Researcher: The target is the bacterial 4'-phosphopantetheinyl transferase Sfp: MIDCTVWWAAPLPATADRLALLAPEEVDRYQAYRKDEDKLRFLTGRVLAKTVSGERLGRSPGSIELDATCEDCGKPHGPPRVPGAEFRFSISHSGDWIGLAIADAPLGLDVETATRRADDSLIEYALNDDERAALNGLTPDQRAEAFFTYWTRKEALMKATGRGLKIPLQALTLSPFGEPARLVHSGDAALTPEGTRMADLNPGTGYRAAVAILTTDEIKVTESVWPA

The starting design is a 92-residue minibinder: GVTLKPISPDLKLIREQKLGKSYYLELERDVDDYDENGDNQYLVFVKKDSVSVFSRSKKLLYESKLKGKANVKFTDEDGNDFEFEVENKDAN

Modelled complex:
């Protein structure tokens, strides 16, 4: 059994105490965002990551240092992690939510605002023939809902690989939109149905979200609003 | 095939895939920043007679007819302007 906790947070104000949690390189990144709302999303993600990681380690958030080294280029723009920790986390944000998923296995989280209609070219890019057939007869709103469901599931899978692997989205076949999330087939050895567990998440009306965990164990996913 | 050459100095091609007769390319702003959502990325779809550009939030940013070769100028959701050259040699 792998326990996965998913935290949903609204953007936090940039108080002095929260800004003090940022390492120097994180301050640089915070300041580089052009829009204030993007600054707050980044800050909130880092506050959440350090606080939740600190609770798991019995350490204060201010003592947590994240390693964001990109495995491809060595620059500090890769997915952040706590060096030496057995747990992993994945951050995603969309609209008014910042999400953090944490578990003792490699994982990926994706959240999307799902209020836009889905362009046919996006559907063709993301969904293979089998998956597109499931969209036949749906209204435009239902097609958008299905698209963002498949999209978040596939993005979560890609993020779970953690290495920037380039798997064509059509090479992944997922369970039908209306069924529990599951990887049915993968055209790439980096992901297998047997080594993958998934769950759709529920951050609220107008959103779609999913988590993918690389494990052969059963998973238990718990979602909460942060702070509790 | 398709070739895509970024003209804007902070834009780079990071992935290309072919699906049937269509090409799907990913461009990235080269700004040493982590973006959990990939908001610094753009999807370029090159078909037989067209090119389109989408933001990672799935908004259409640009669309035009394509007769072999085109210079594409687009503006992202933050107001940043970019330019690339694209050629579809399979359009014969």
């Amino acid at each position: 059994m792998i326990d996965c906790t998913v935290w949903w947070a609204a953007p936090l104000p940039a108080t002095a105490d929260r800004l003090a949690l940022l390492a120097p390189e994180e301050v640089d990144r915070y300041q580089a965002y052009r829009k204030d709302e993007d600054k707050l999303r980044f800050l909130t993600g880092r506050v959440l990551a350090k606080t939740v990681s600190g609770e798991r380690l019995g350490r204060s958030p201010g003592s947590i240092e994240l390693d964001a080294t990109c495995e491809d280029c060595g620059k500090p723009h890769g997915p952040p992690r706590v060096p030496g920790a057995e747990f992993r986390f994945s951050i995603s944000h969309s609209g008014d939510w910042i999400g953090l998923a944490i578990a003792d296995a490699p994982l990926g989280l994706d959240v999307e605002t799902a209020t836009r209609r889905a362009d046919d070219s996006l559907i063709e890019y993301a969904l293979n023939d089998d998956e597109r057939a499931a969209l036949n007869g749906l209204t435009p709103d239902q097609r958008a809902e299905a698209f963002f469901t498949y999209w978040t599931r596939k993005e979560a899978l890609m993020k779970a690989t953690g290495r920037g692997l380039k798997i064509p989205l059509q090479a992944l076949t997922l369970s039908p939109f209306g069924e529990p999330a599951r990887l049915v087939h993968s055209g790439d050895a980096a992901l297998t149905p047997e080594g993958t567990r998934m769950a759709d998440l529920n951050p609220g009306t107008g959103y779609r979200a999913a988590v993918a965990i690389l494990t052969t164990d059963e998973i238990k996913v718990t979602e909460s609003v942060w702070p509790a | 095939g398709v070739t895509l050459k970024p003209i804007s100095p902070d834009l780079k091609l990071i992935r290309e895939q072919k699906l049937g007769k269509s090409y799907y390319l990913e461009l990235e702003r080269d700004v040493d920043d982590y973006d959990e959502n990939g908001d610094n990325q753009y999807l370029v779809f090159v078909k037989k007679d067209s090119v389109s550009v989408f933001s990672r939030s799935k908004k259409l940013l640009y669309e035009s007819k394509l007769k072999g070769k085109a210079n594409v100028k687009f503006t992202d959701e933050d107001g940043n302007d970019f330019e690339f050259e694209v050629e579809n040699k399979d359009a014969n």

Where do they meet?

Modeller: The binder's strands lie against a target helix bearing Ser121, Leu122, Glu124 and Tyr125. One binder loop reaches target Arg29, Arg46 and His93, and another meets a hydrophobic patch of Leu122, Phe147, Phe148 and Trp151. Binder positions 78 to 80 sit by target Arg34 and Lys35. All structures and outcomes here are computed predictions, and real binding may differ.

Researcher: What does Ser22→Gln, in the binder's third strand, do?

Modeller: Predicted binding is unchanged. Serine only grazes target Glu124, while the longer glutamine hydrogen-bonds to it. Binder Lys47 loses its salt bridge to that glutamate, which may offset the gain. The starting design stays.

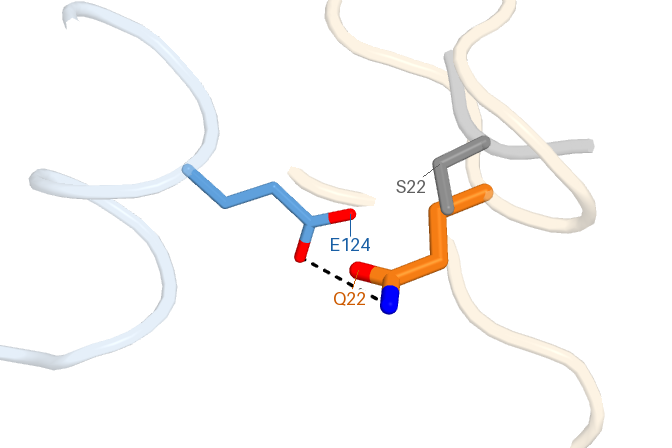
Ser22→Gln beside target Glu124, with the old side chain gray, the new one orange and target residues blue. Each close-up shows one of several predicted models, with close polar atoms joined by dashes; the text counts only contacts that most of the models share.

Researcher: And Lys58→Trp with Lys59→Trp, where a loop enters strand six?

Modeller: The pair is predicted to be neutral. Trp58 keeps lysine's contact with the hydrophobic patch but gives up its salt bridge to target Glu112, and Trp59 rests against target Arg116. The extra bulk brings no net gain and is not kept.

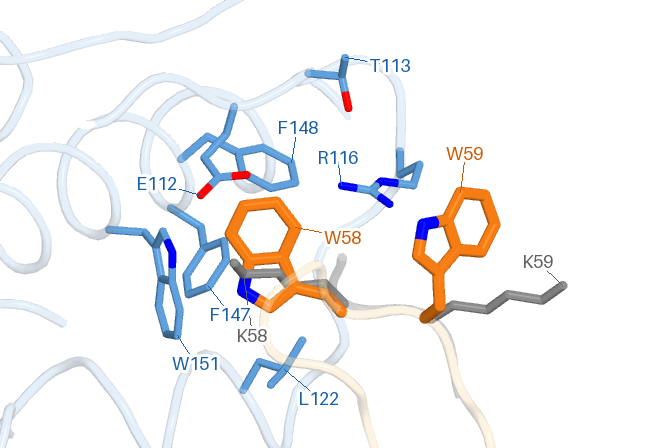
Lys58→Trp and Lys59→Trp with target Glu112, Arg116, Leu122, Phe147, Phe148 and Trp151.

Researcher: What about Leu19→Asn in strand two, with Tyr34→Asp in a loop?

Modeller: These are predicted to be tolerated, without gain. Leu19's contact with target Gln170 fades. Asp34 loses tyrosine's backbone hydrogen bonds and its fit along the target loop from His77 to Pro80. The contacts don't explain why this costs so little.

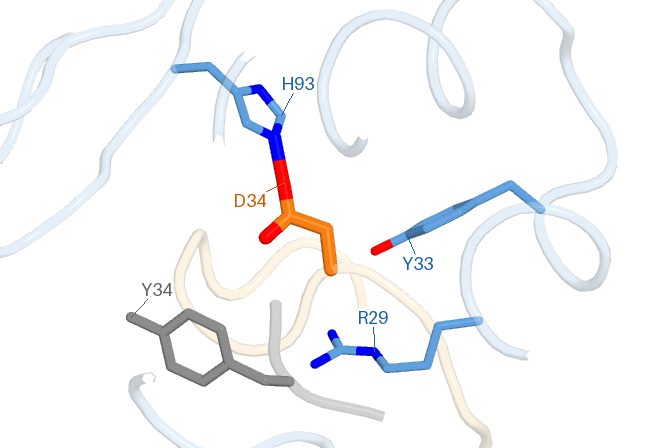
Tyr34→Asp near target Arg29, Tyr33 and His93, with the old binder laid onto the new pose.

Researcher: Suppose those positions take Leu19→Phe and Tyr34→Phe instead?

Modeller: Predicted binding stays level. Phe19 touches target Pro168 as well as Gln170, and Phe34 still lies along His77 to Pro80, so the tyrosine hydroxyl looks dispensable. Neither pair is carried forward.

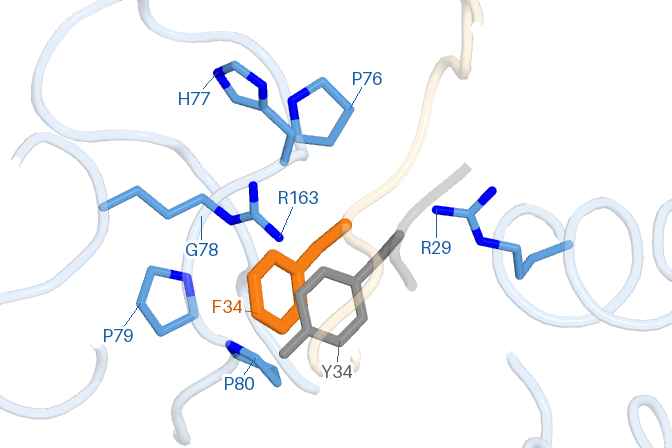
Tyr34→Phe with target Arg29 and the loop from Pro76 to Pro80.

Researcher: How do Gln17→Met in strand two and the loop mutation Asn37→Thr fare?

Modeller: Together they are predicted to be neutral. Methionine settles against target Tyr125 and Pro168, which glutamine hardly reaches. Threonine stays against target His93 but loses asparagine's hydrogen bonds to it and Ser92. A gain and a loss may be cancelling.

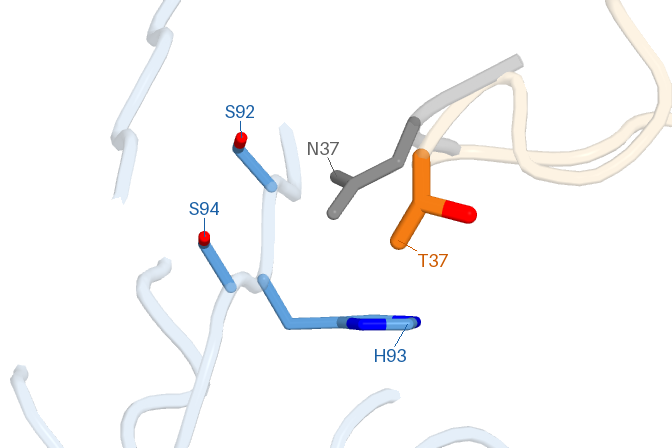
Asn37→Thr beside target Ser92, His93 and Ser94.

Researcher: And Arg15→Gln in strand two, with Lys47→Tyr in strand four?

Modeller: Predicted binding is unchanged, so the start remains the best design so far. Glutamine lies against target Lys166 as arginine does. Tyr47 finds no lasting partner, which suggests that lysine's salt bridge to target Glu124 is not essential.

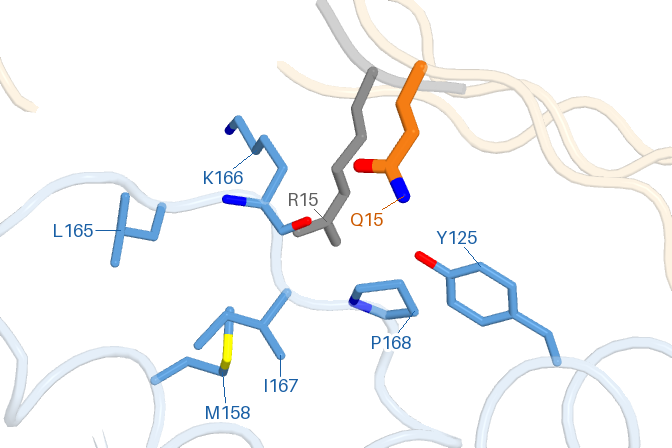
Arg15→Gln with target Tyr125, Met158 and Leu165 to Pro168.

Researcher: What happens with Asn80→Tyr, in strand eight?

Modeller: Predicted binding is improved, making this the best design so far. Asparagine hydrogen-bonds to target Arg34, whereas tyrosine lies against it, and binder Gly79 gains a backbone hydrogen bond to the same arginine. Broader contact with that long side chain may outweigh the lost salt bridge between binder Asp78 and target Lys35.

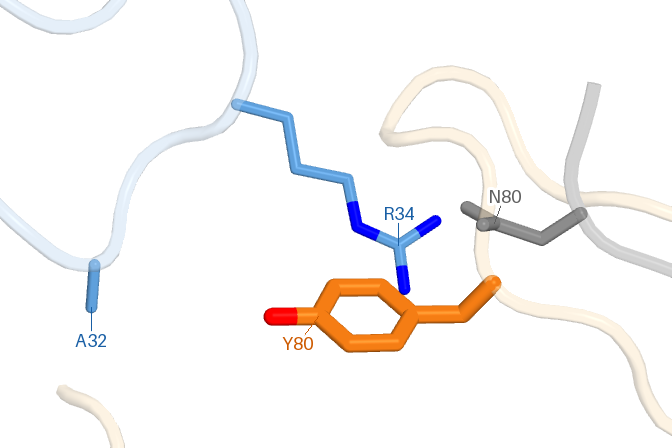
Asn80→Tyr beside target Ala32 and Arg34.

Researcher: On that design, what of Glu28→Val in strand three and Gly79→Ser in strand eight?

Modeller: Predicted binding is stronger, and both are kept. Position 28 has no stable target contact either way, and serine retains glycine's backbone bond to target Arg34. Elsewhere, binder Arg56 gains contact with target Trp151. Both new residues may suit a strand better, but neither can be credited alone.

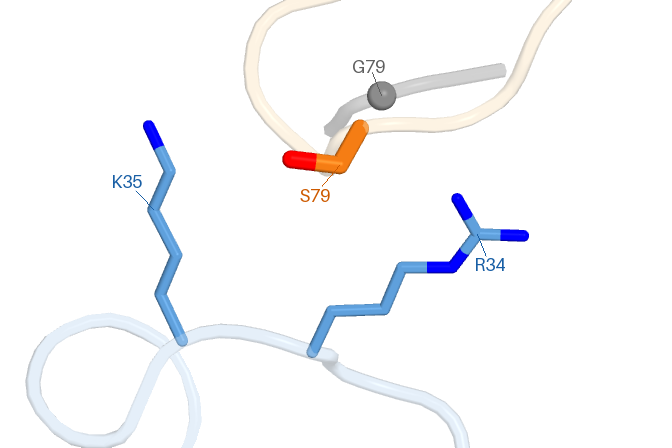
Gly79→Ser beside target Arg34 and Lys35.

Researcher: What does the loop mutation Arg56→His do?

Modeller: It is predicted to be tolerated, though arginine stays. The shorter histidine loses both the salt bridge to target Glu155 and the contact with Trp151. Binder Lys59 now meets target Arg116, perhaps compensating.

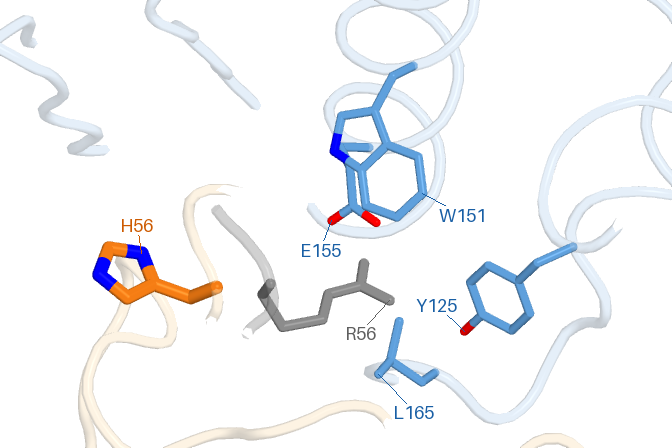
Arg56→His with target Tyr125, Trp151, Glu155 and Leu165.

Researcher: And Asp33→Tyr with Asp78→Gln, in two separate loops?

Modeller: The pair is predicted to be advantageous and joins the best design so far. The binder's new Tyr33 leans on target Arg29, where aspartate has no lasting contact. Gln78 removes a negative charge near target Asp38 and touches the target's own Tyr33. Added packing, relief of repulsion or both could be responsible.

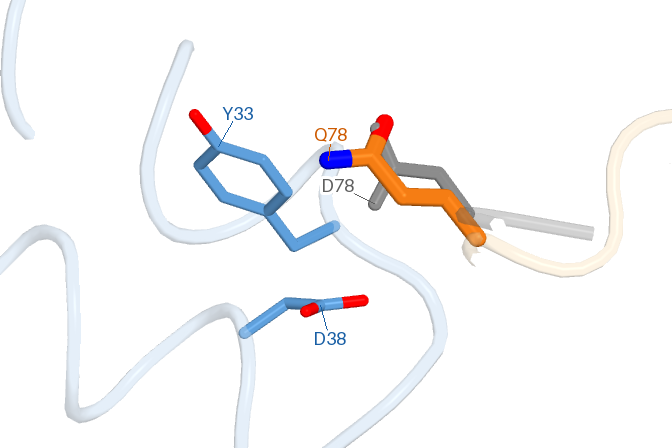
Asp78→Gln beside target Tyr33 and Asp38.

Researcher: What about Phe54→Tyr, in strand five?

Modeller: Predicted binding is much the same, and phenylalanine stays. Either ring sits against target Asp119 and Leu122. The hydroxyl adds a hydrogen bond to Asp119, but binder Lys47 loses one to target Ser121, possibly an even trade.

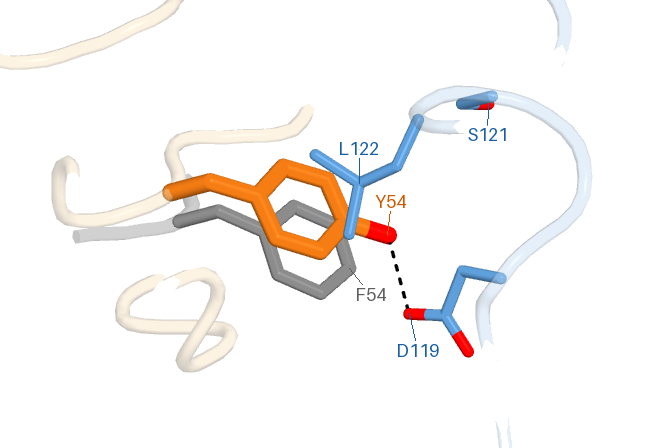
Phe54→Tyr with target Asp119, Ser121 and Leu122.

Researcher: Back in strand eight, how does Tyr80→Leu compare?

Modeller: It is predicted to be neutral, so tyrosine remains. Leucine loses the hydrogen bond to target Ala32's backbone and only brushes Arg34. That cautions against attributing tyrosine's advantage over asparagine solely to its ring contacts.

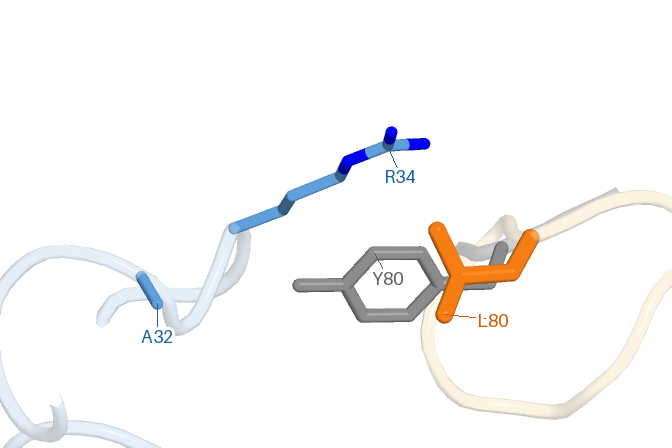
Tyr80→Leu beside target Ala32 and Arg34.

Researcher: What follows from Asp35→Gly, in a loop?

Modeller: Predicted binding is reduced, and the mutation is dropped. Aspartate only skims target Arg29, and glycine only skims Lys159. Yet the binder shifts, and its Tyr33 and Tyr34 lose interactions with Arg29. Glycine's flexibility may unsettle the loop, so a residue can matter with little direct contact.

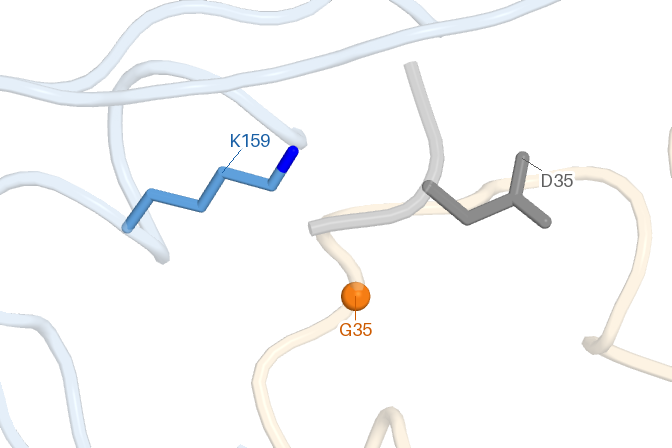
Asp35→Gly near target Lys159, with the old binder laid onto the new pose.

Researcher: And the loop mutations Glu36→Leu and Arg56→Tyr together?

Modeller: They are predicted to be deleterious and are not kept. Glu36 forms salt bridges with target Arg29 and Arg46, which leucine exchanges for contact with His77 to Pro79. Tyr56 keeps touching target Trp151 and replaces the Glu155 salt bridge with a hydrogen bond. Since histidine is tolerated at 56, the lost glutamate is the likelier cause, though it is not isolated.

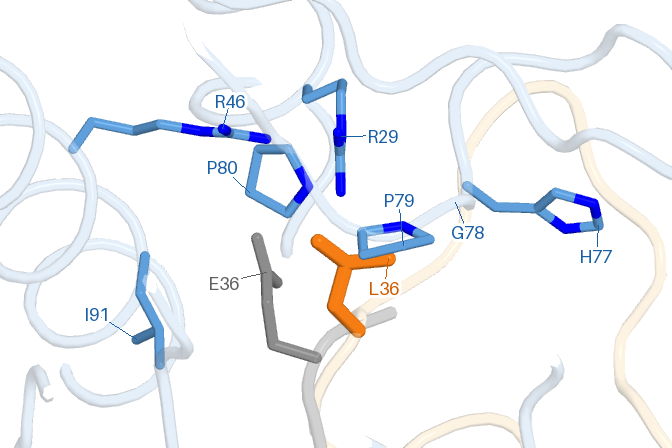
Glu36→Leu with target Arg29, Arg46, His77 to Pro80 and Ile91.

Researcher: What does Arg15→Met do in strand two?

Modeller: Predicted binding is far weaker, so arginine stays. In the best design so far it lies against target Lys166 and hydrogen-bonds to its backbone. Methionine holds no contact, the binder moves, and its Tyr24 loses its hold on target Glu124. Glutamine is tolerated in the earlier paired design, so hydrogen bonding may matter more here than charge.

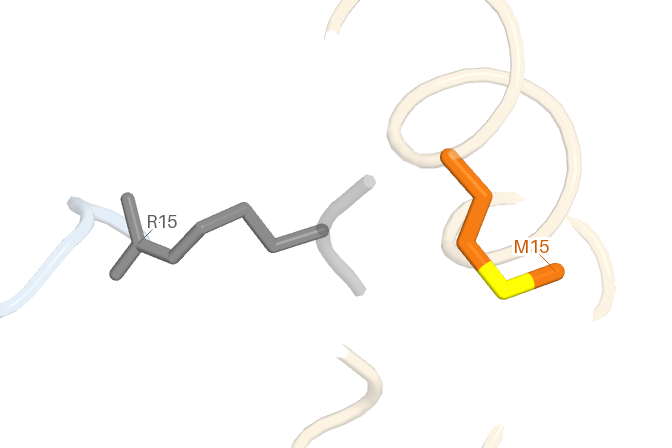
Arg15→Met, with the old binder laid onto the new pose and no target residue close enough to draw.

Researcher: How about Leu19→Ala in strand two, with Phe45→Val in strand four?

Modeller: Predicted binding is unchanged, and neither is adopted. Ala19 touches target Glu124 instead of Gln170. Valine retains phenylalanine's contact with target Ser121 but loses Leu122 and Tyr125. New salt bridges from binder Arg56 to target Asp110 and Glu112 may make up the difference.

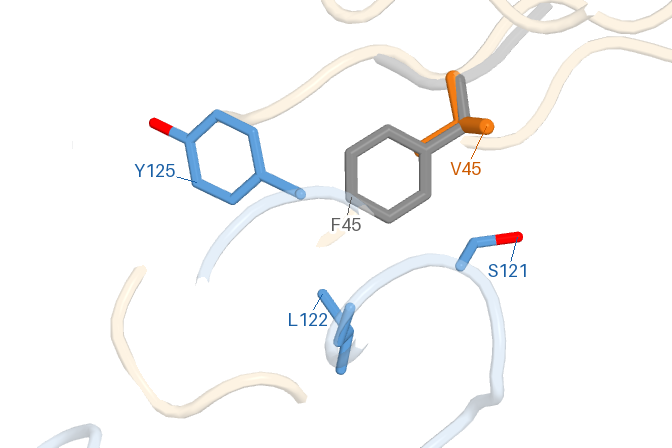
Phe45→Val with target Ser121, Leu122 and Tyr125.

Researcher: And the loop mutation Lys58→Pro?

Modeller: It is predicted to be beneficial and is carried forward. Proline gives up the salt bridge to target Glu112 but still fits the hydrophobic patch. Backbone hydrogen bonds appear from binder Ser57 and Pro58 to target Arg116, and from binder Arg56 to target Trp151. Tryptophan covers the same patch without gain in its paired design, so proline's restraint of the loop may be what helps.

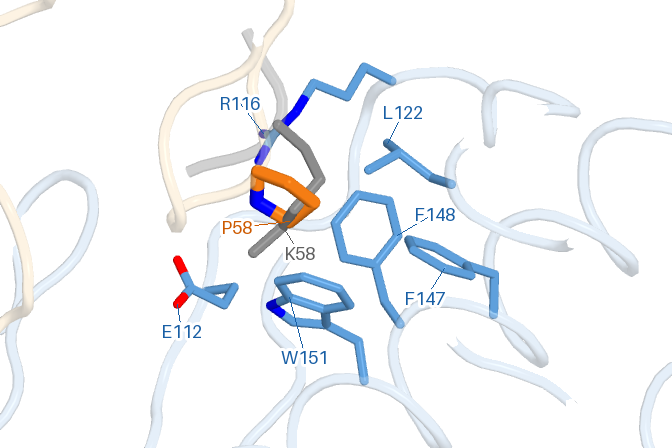
Lys58→Pro with target Glu112, Arg116, Leu122, Phe147, Phe148 and Trp151.

Researcher: What about Asp32→Thr, also in a loop?

Modeller: Predicted binding holds steady, and aspartate stays. Both side chains sit at the fringe of target His77 and Pro76, with apparently little to gain or lose.

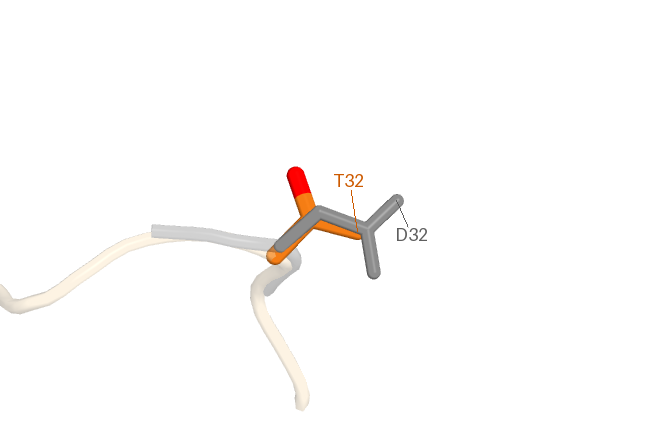
Asp32→Thr, with no target residue near enough to draw.

Researcher: Which design is best overall?

Modeller: The one combining Glu28→Val, Asp33→Tyr, Lys58→Pro, Asp78→Gln, Gly79→Ser and Asn80→Tyr. Its predicted binding is far stronger than the start's, and its interface is modelled with confidence. Its sequence is: GVTLKPISPDLKLIREQKLGKSYYLELVRDVDYYDENGDNQYLVFVKKDSVSVFSRSPKLLYESKLKGKANVKFTDEQSYDFEFEVENKDAN

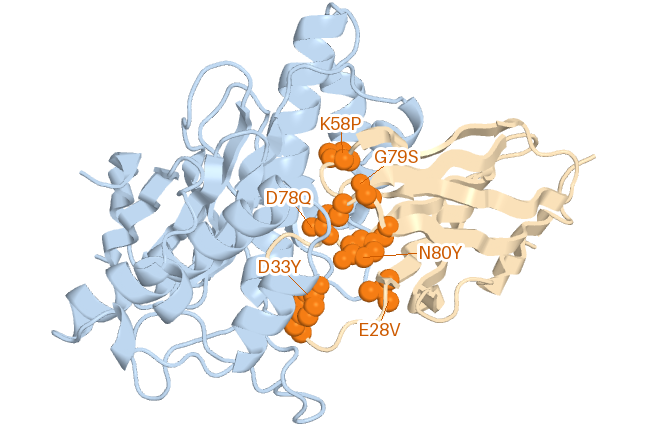
The final complex, with the target pale blue, the binder pale orange and side chains that differ from the start as orange spheres.

Researcher: So what does this target want from a binder?

Modeller: The predictions favor proline at binder position 58, against the hydrophobic patch, with its loop's backbone bonding to target Arg116 and Trp151. They favor a long hydrogen-bond donor at 15, facing the target backbone around Leu165 and Lys166, and probably an acid at 36 for target Arg29 and Arg46.

Along target Ala32 to Asp38, they favor uncharged Gln78, Ser79 and Tyr80, although leucine also serves at 80. Gln78 is supported only together with binder Tyr33, and Ser79 only with Val28. Binder Tyr24, Leu43, Phe45 and Phe54 cover the target helix around Leu122 and Tyr125 with aromatic or hydrophobic side chains, with some latitude at 45 and 54. Positions 19 and 34 accept varied replacements.

The predictions argue against methionine at 15, glycine at 35, and leucine at 36 combined with tyrosine at 56. Simply adding bulk at 58 and 59, or another hydrogen bond at 22 or 54, brings no predicted gain.